# Designing an antibody against a Nocardia DUF4280 domain-containing protein

The target, a DUF4280 domain-containing protein from Nocardia: MAKVLVASARLSCGPVPPHGPITVTATAALTVDGNPVLVVADFARAVLACGVQPPSKPCTKLLPFTAGVSTVLTVGGQPVVLASAVAQTDATAANGGAFTVTAPGQTILDSK

The starting antibody Fv, with heavy (HC) and light (LC) chains each numbered sequentially: VH: QVQLVQSGAEVKKPGASVKVSCKGSGYTFTDDYMHWVRQAPGQRLEWIGEIYPKYGITKYNQKFKGRVTLTVDISASTAYMELSSLRSEDTAVYYCARYPAVKTEDKPKFIWGQGTLVTVSS VL: DVVMTQSPLSLPVTPGEPASISCRSSQSLVDDNGYNYLNWYLQKPGQSPQLLIYGASNRASGVPDRFSGSGSGTDFTLKISRVEAEDVGVYYCMQSDDLPLTFGQGTKVEIK

Here is the predicted structure of the unmutated complex.
């Protein structure tokens, strides 16, 4: 069980600076206290503002989730994404890039 | 002084495993990425994978999928590379290499360990 | 995998003369900001590889200014303006744009 991510979630391309925020625009109609849930397809258009500098390659996109996608809750045929989600970024040199949830944006709805 | 010191040479039989250590000093171990690269006789350098020590986040060359595991012991400032199911073609010098995680005002320093010869023979 | 092709593979030189090594990648290494994820290493006899050039043209710490890198996209060149005896060894290009990280075949530079 983990918290469902909503549009106000705080997301990052890595756990420490200089990694930066990931911005995701929600498309789902389902809300939690007025905040739309995030589904897997929403992350195809995620915007990464990574502060990693050369010679390390900054994170520019998120790779497919390998864990933390709901097995029971879908919206429009798309699974919702959970606070337990795991994904790597496209960084080729090690920069510590990894999908990081610092806040799920709501405290009410859990899913498996 | 930034330094990476690797464990000594190993001789292994096919099918065995090897675990090479790489001890870092002179920098904050958890702030920098650790890469592993090998060089077989007469062949080009080959990237094995990388680990971010603070969180244990790894990326691997798909060529080694299922056979390589990168780990760290933060309290010992030591990275490990374990390669299993060894074959004769795994005979190589194995290097660890530090790659700075953040931009600095100075030009970046990339420091390599001295190398560890792993010989796989029956 | 990105294929890195070096030329020449063997380069006998006379001290004091210029040397030039070419590296070509099977895909473009330049990002939208104009940064090239192309690096040059020197492995002197009996030593570990050491970084010479990053980002196609930036000298690493402690590298003499007789070394210069140029090129963008798929074609890159390392130049040594006046070769010294200490410059002998094997030179490798390496791309850090895509996983796995890949190296060229190496160019052995030696005194003739």
């Amino acid at each position: 069980m983990a918290k469902v991510l909503v549009a106000s979630a705080r997301l990052s391309c890595g756990p420490v600076p200089p990694h930066g925020p990931i911005t995701v625009t929600a498309t789902a109609a389902l809300t939690v206290d007025g905040n739309p849930v995030l589904v897997v397809a929403d992350f195809a258009r995620a915007v990464l503002a990574c502060g990693v500098q050369p010679p390390s390659k900054p994170c520019t996109k998120l790779l497919p989730f390998t864990a933390g996608v709901s097995t029971v809750l879908t919206v429009g045929g798309q699974p919702v994404v959970l606070a337990s989600a795991v994904a790597q970024t496209d960084a080729t040199a090690a920069n510590g890039g990894a999908f990081t949830v610092t806040a799920p944006g709501q405290t009410i709805l859990d899913s498996k | 002084q930034v330094q990476l010191v690797q464990s000594g040479a190993e001789v292994k039989k096919p099918g065995a495993s090897v675990k090479v250590s790489c001890k870092g000093s002179g920098y904050t171990f958890t702030d920098d990425y650790m890469h592993w690269v090998r060089q077989a006789p007469g062949q080009r350098l080959e990237w094995i994978g990388e680990i971010y020590p603070k969180y244990g986040i790894t990326k691997y060359n798909q060529k080694f999928k299922g056979r390589v595991t990168l780990t760290v012991d933060i309290s010992a400032s030591t990275a490990y590379m374990e390669l299993s199911s060894l074959r004769s073609e795994d005979t190589a010098v194995y290097y660890c290499a530090r790659y700075p995680a953040v931009k600095t005002e100075d030009k970046p320093k990339f420091i390599w360990g001295q190398g560890t010869l792993v010989t796989v023979s029956s | 995998d990105v294929v890195m092709t070096q030329s020449p593979l063997s380069l006998p030189v006379t001290p004091g003369e210029p040397a030039s090594i070419s590296c070509r990648s099977s895909q473009s290494l330049v990002d939208d900001n104009g940064y090239n994820y192309l690096n040059w290493y020197l492995q002197k006899p009996g030593q570990s590889p050491q970084l010479l050039i990053y980002g196609a043209s930036n000298r690493a710490s402690g590298v003499p200014d007789r070394f210069s890198g140029s090129g963008s996209g798929t074609d890159f060149t390392l130049k040594i303006s006046r070769v010294e005896a200490e410059d002998v060894g094997v030179y490798y290009c390496m791309q850090s744009d895509d996983l796995p990280l890949t190296f060229g075949q190496g160019t052995k530079v030696e005194i003739k």

All structures and effects described here are computed predictions, and none comes from a binding measurement.

## The CDR loops around target Pro55 and Lys57

Design 1 makes the mutation HC Tyr99Gln, and predicted affinity decreases. In the starting antibody, this CDR-H3 tyrosine rests against target Pro55, Ser56 and Ala93. The mutant cannot be placed reliably on the target, but aromatic rings often stack well on proline, and a flexible amide is probably a poor substitute. The starting antibody remains the working design, the best so far and the base for the next mutations.

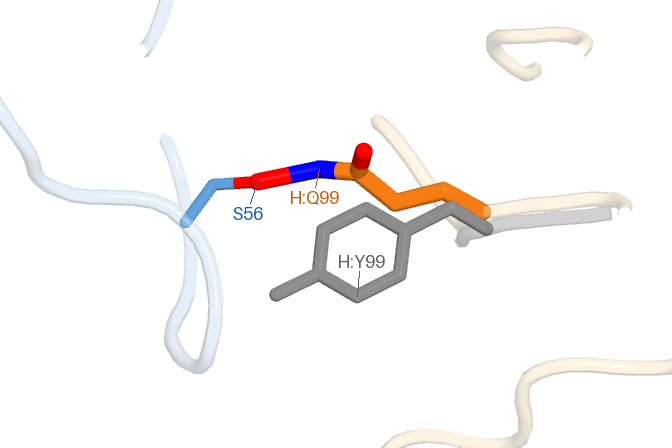
HC Tyr99Gln near target Ser56, with the old binder overlaid on the new pose, the old side chain gray, the new one orange and the target blue. These views use one predicted model apiece and draw its polar contacts as dashes; the discussion ignores those that don't recur across predictions.

Design 2 combines HC Tyr99Arg with LC Tyr37Trp, Leu99Ser and Leu101Pro, and is less likely to bind, by the model. The mutations replace the ring on target Pro55, a tyrosine against target Lys57 and two leucines against target Thr92. With no dependable structure for the new complex, the loss cannot be assigned to any one of them.

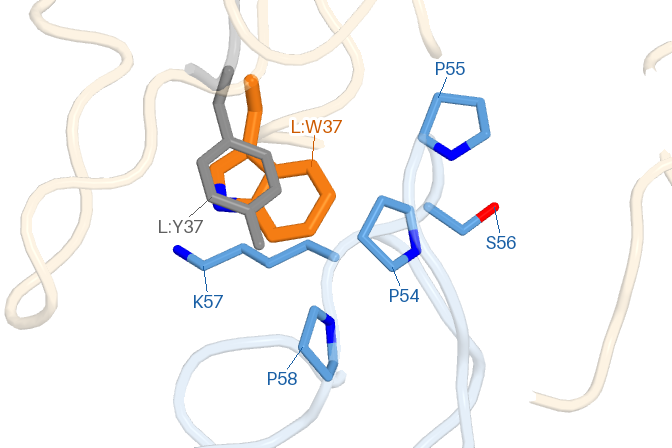
LC Tyr37Trp beside target Pro54 through Pro58.

With HC Tyr99Glu, design 3 has lower predicted affinity than the working design. Its binding geometry is uncertain, but a carboxylate would plausibly be costly to bury where the tyrosine meets nonpolar target Pro55 and Ala93.

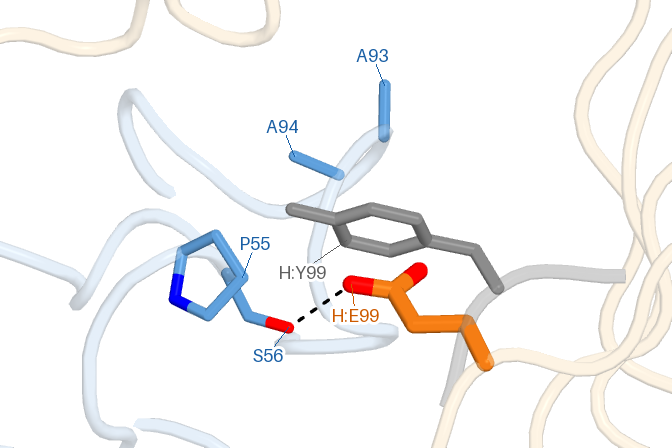
HC Tyr99Glu with target Pro55, Ser56, Ala93 and Ala94.

Design 4 carries HC Tyr52Met with LC Tyr35Phe, Ser96Phe and Asp98Phe, and the model finds binding less likely. Beforehand, LC Tyr35 lies against target Pro54, the LC Ser96 backbone hydrogen-bonds to target Thr92, LC Asp98 grazes that threonine, and HC Tyr52 has no consistent partner. Two new rings may crowd CDR-L3, though the modelled complex is too uncertain to show it.

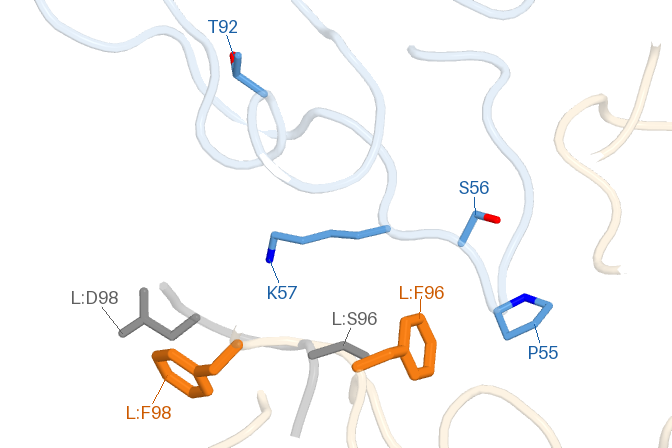
LC Ser96Phe and Asp98Phe with target Pro55, Ser56, Lys57 and Thr92.

In design 5, HC Tyr55Trp joins LC Tyr37Leu, Ser96Lys and Leu99Val, and predicted affinity falls. The original HC residue touches target Val16, while the LC residues meet target Lys57 and Thr92. No trustworthy arrangement emerges for the mutant. Losing a ring beside target Lys57 and adding positive charge nearby are both possible causes.

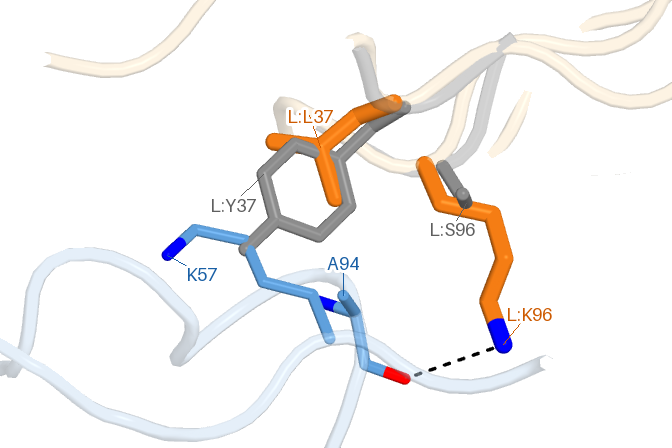
LC Tyr37Leu and Ser96Lys with target Lys57 and Ala94, the old binder overlaid on the new pose.

Design 6 pairs HC Glu50Phe with LC Asp97Thr and lowers predicted affinity. HC Glu50 hydrogen-bonds to the backbone of target Ala94, and LC Asp97 forms a salt bridge with target Lys57. The new contacts are unresolved, but a phenylalanine side chain cannot make that hydrogen bond, nor threonine that salt bridge. The working design is still the starting antibody.

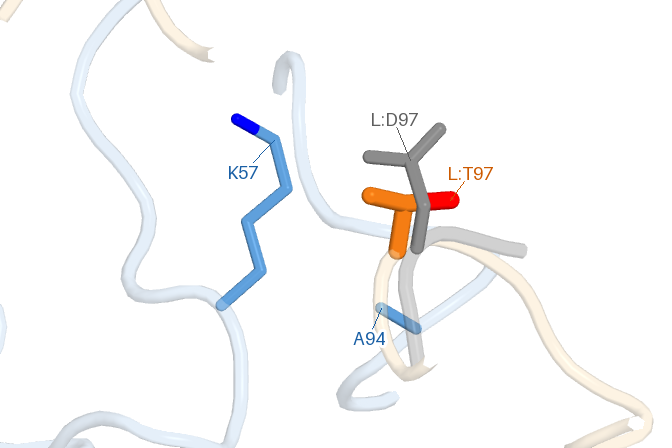
LC Asp97Thr with target Lys57 and Ala94, the old binder superimposed on the new pose.

## CDR-H1, CDR-H3 and the neighboring light chain

Design 7 introduces HC Tyr33Phe and Val102Lys, and predicted affinity increases greatly. HC Tyr33 in CDR-H1 lies along target Ala94, Asn95 and Gly96, hydrogen-bonding to the backbone of the latter two. Phenylalanine gives up those bonds and settles against target Ser56, Ala93, Ala94 and Asn95. HC Lys102 touches target Pro18, as the valine did.

Elsewhere, HC Tyr52 and Tyr55 gain contact with target Pro17, the former also bonding to its backbone. Hydrogen bonds to target Ala91 and Thr92 are lost, and HC Pro108 leaves target Pro55. A ring without a hydroxyl may suit the alanine-rich patch, but neither mutation is tested alone. Both enter the working design.

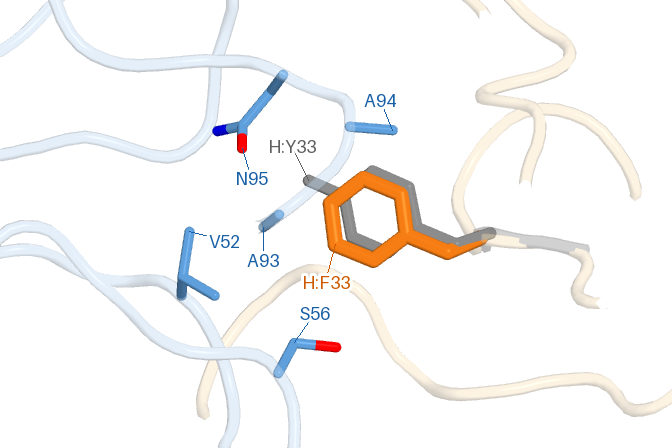
HC Tyr33Phe with target Val52, Ser56, Ala93, Ala94 and Asn95, the old binder overlaid on the new pose.

Design 8, LC Tyr54Ser, is far less likely to bind, by the model. This framework tyrosine covers target Pro54 and Pro55. Serine is presumably too small and polar to do the same, and the antibody no longer has a well-defined placement. The tyrosine stays.

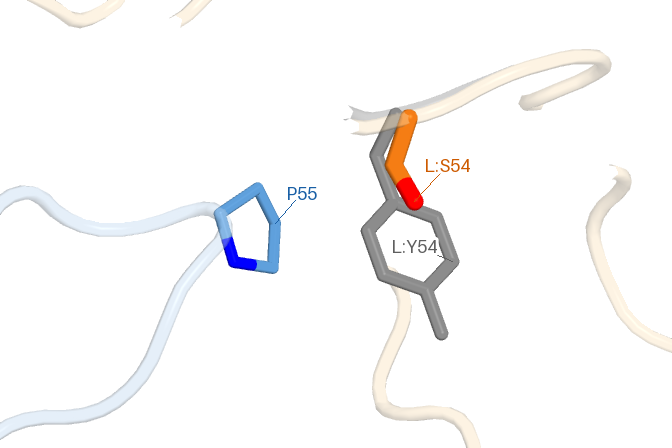
LC Tyr54Ser near target Pro55, the old binder superimposed on the new pose.

Design 9 combines HC Tyr99Val and Phe110Val with LC Tyr37Trp and Ser96Thr, and predicted affinity rises. Both valines keep contact with target Pro55. LC Trp37 extends beyond target Lys57 and Pro58 to reach Pro54 and Ser56. LC Thr96 retains serine's hydrogen bond to the target Pro55 backbone and adds one from its own backbone to target Thr92.

HC Glu50 also regains its bond to target Ala94, and HC Pro108 returns to target Pro55 as LC Tyr54 leaves it. The broad indole may suit this proline-rich loop, although it also appears in design 2 and cannot be credited alone. All four mutations pass into the working design.

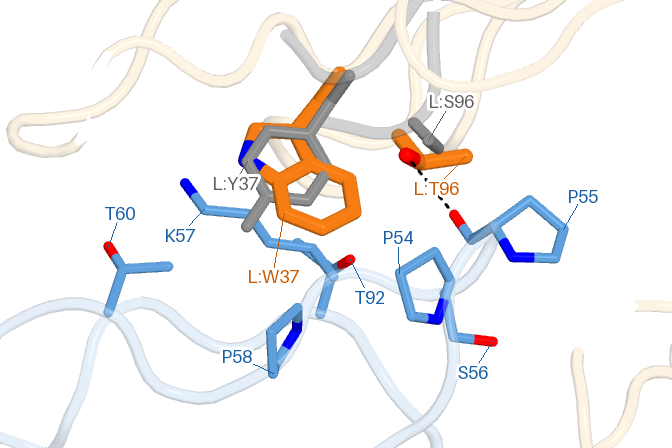
LC Tyr37Trp and Ser96Thr with target Pro54 through Pro58, Thr60 and Thr92.

## The contacts around target Gln53 and Thr92 to Asn95

Design 10 makes HC Pro100Ser and Lys102Asn together with LC Asp97Tyr and Leu99Phe. Predicted affinity decreases. The new HC residues only brush target Gln53 and Pro18, where their predecessors fit closely. LC Tyr97 touches target Lys57 but cannot pair with its charge. LC Phe99 keeps target Thr92 and adds Gly96, apparently too little compensation, and the set is dropped.

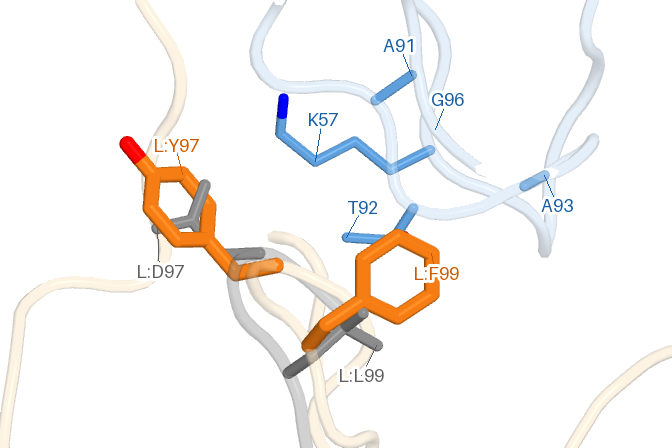
LC Asp97Tyr and Leu99Phe with target Lys57, Ala91, Thr92, Ala93 and Gly96.

HC Phe33Asn and Lys59Arg make design 11 less likely to bind, by the model. Asparagine trades the ring's broad packing for a hydrogen bond to the target Ala94 backbone. Arginine bonds to the backbone of target Ala91 instead of Ala93 and loses lysine's packing on target Ala93 and Ala94. HC Tyr52 also leaves target Val16 and Pro17. Reduced nonpolar contact is a plausible cause, and neither mutation is kept.

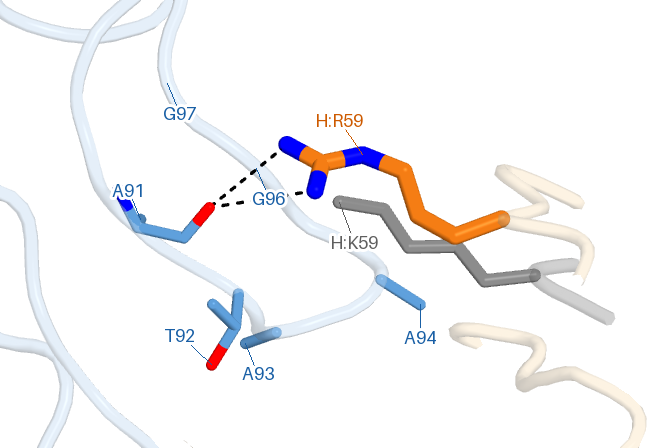
HC Lys59Arg with target Ala91 through Ala94, Gly96 and Gly97.

For design 12, with HC Pro100Ser, Thr104Ser and Lys107Glu plus LC Leu99Ser, predicted affinity declines. All three HC positions loosen around target Gln53: proline's packing fades, the threonine's backbone hydrogen bond disappears, and lysine's glancing contact ends. LC Ser99 scarcely reaches target Thr92, where leucine fits snugly. These losses probably add up, and the working design is unchanged.

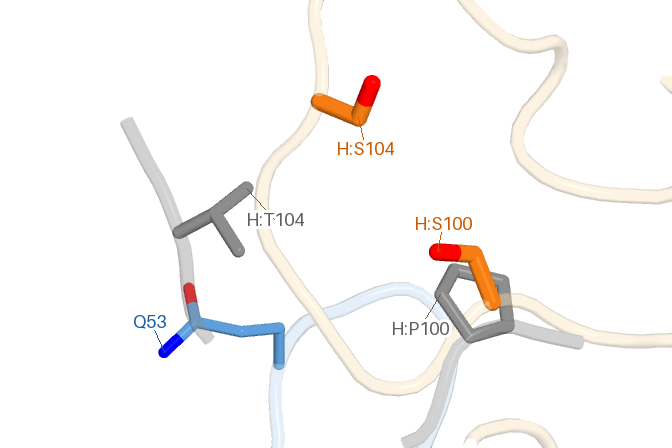
HC Pro100Ser and Thr104Ser beside target Gln53.

## CDR-H3 along target Gly51 to Pro55

Design 13 makes the reversion HC Val99Tyr, and predicted affinity increases. Both residues rest on target Pro55, and the only other change is that LC Trp37 loses target Ser56, so the contacts do not explain the gain. A ring may cover proline better than valine does, which would also fit the glutamine and glutamate results. Design 9 may therefore have improved despite this valine. Tyrosine rejoins the working design.

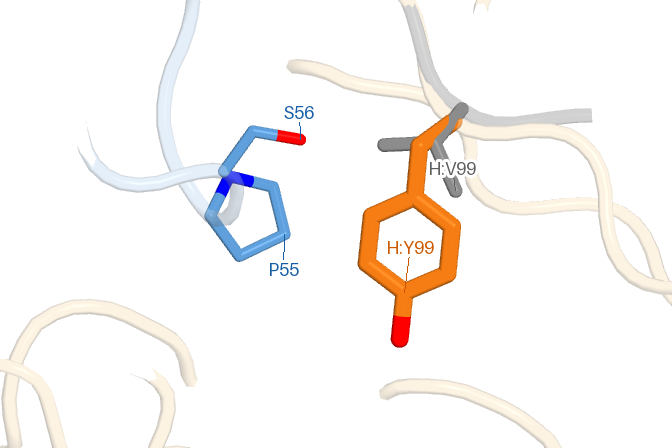
HC Val99Tyr beside target Pro55 and Ser56.

Design 14 carries HC Lys103Ser and Thr104Lys, and the model makes it less likely to bind. HC Lys103 lies along target Gly51 and Gln53, with a hydrogen bond between its backbone and the glycine's, whereas serine merely skims Gln53. HC Lys104 loses threonine's backbone bond to target Gln53, and HC Pro100 and Pro108 also withdraw from that residue. The original side chains may help hold the loop in register, and they are retained.

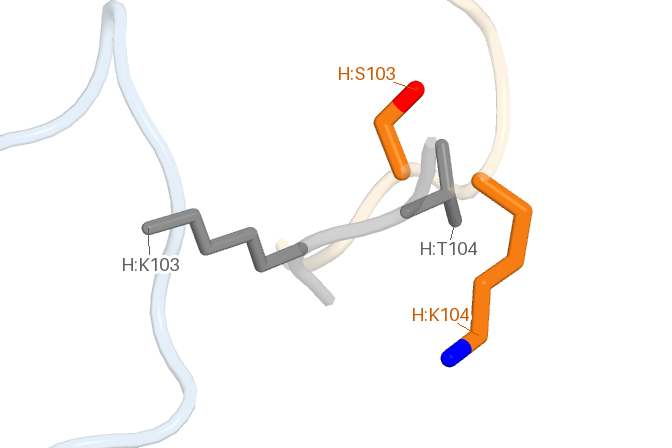
HC Lys103Ser and Thr104Lys, with the old binder overlaid on the new pose and no target residue near enough to draw.

## The whole interface

Design 13 is the best overall, with a confidently modelled interface and far higher predicted affinity than the start. It carries HC Tyr33Phe, Val102Lys and Phe110Val, and LC Tyr37Trp and Ser96Thr.

Its sequence: VH: QVQLVQSGAEVKKPGASVKVSCKGSGYTFTDDFMHWVRQAPGQRLEWIGEIYPKYGITKYNQKFKGRVTLTVDISASTAYMELSSLRSEDTAVYYCARYPAKKTEDKPKVIWGQGTLVTVSS VL: DVVMTQSPLSLPVTPGEPASISCRSSQSLVDDNGYNWLNWYLQKPGQSPQLLIYGASNRASGVPDRFSGSGSGTDFTLKISRVEAEDVGVYYCMQTDDLPLTFGQGTKVEIK

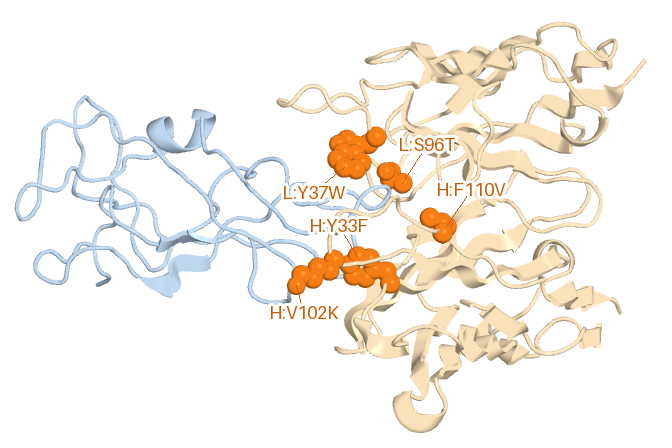
The final complex, with the target pale blue, the binder pale orange and side chains that differ from the start as orange spheres.

The predictions favor aromatic side chains around the target's proline-rich stretch from Pro54 to Pro58. Single mutations support tyrosine at HC 99 and LC 54, while LC Trp37, LC Thr96 and HC Val110 are supported only as a group. Against target Ala93 to Asn95, they favor a nonpolar ring at HC 33, tested together with HC Lys102 on target Pro18. HC Tyr52 and Tyr55 cover target Val16 and Pro17.

Combined mutations suggest, less firmly, keeping the acid at LC 97 for target Lys57, leucine at LC 99 for target Thr92, and HC Glu50 and Lys59 for bonds to the target backbone. The same holds for HC Pro100, Lys103 and Thr104 along target Gly51 and Gln53. By the model, the changes to avoid are replacing the proline-facing rings with small polar or charged side chains, removing the salt bridge, and loosening CDR-H3 from target Gln53.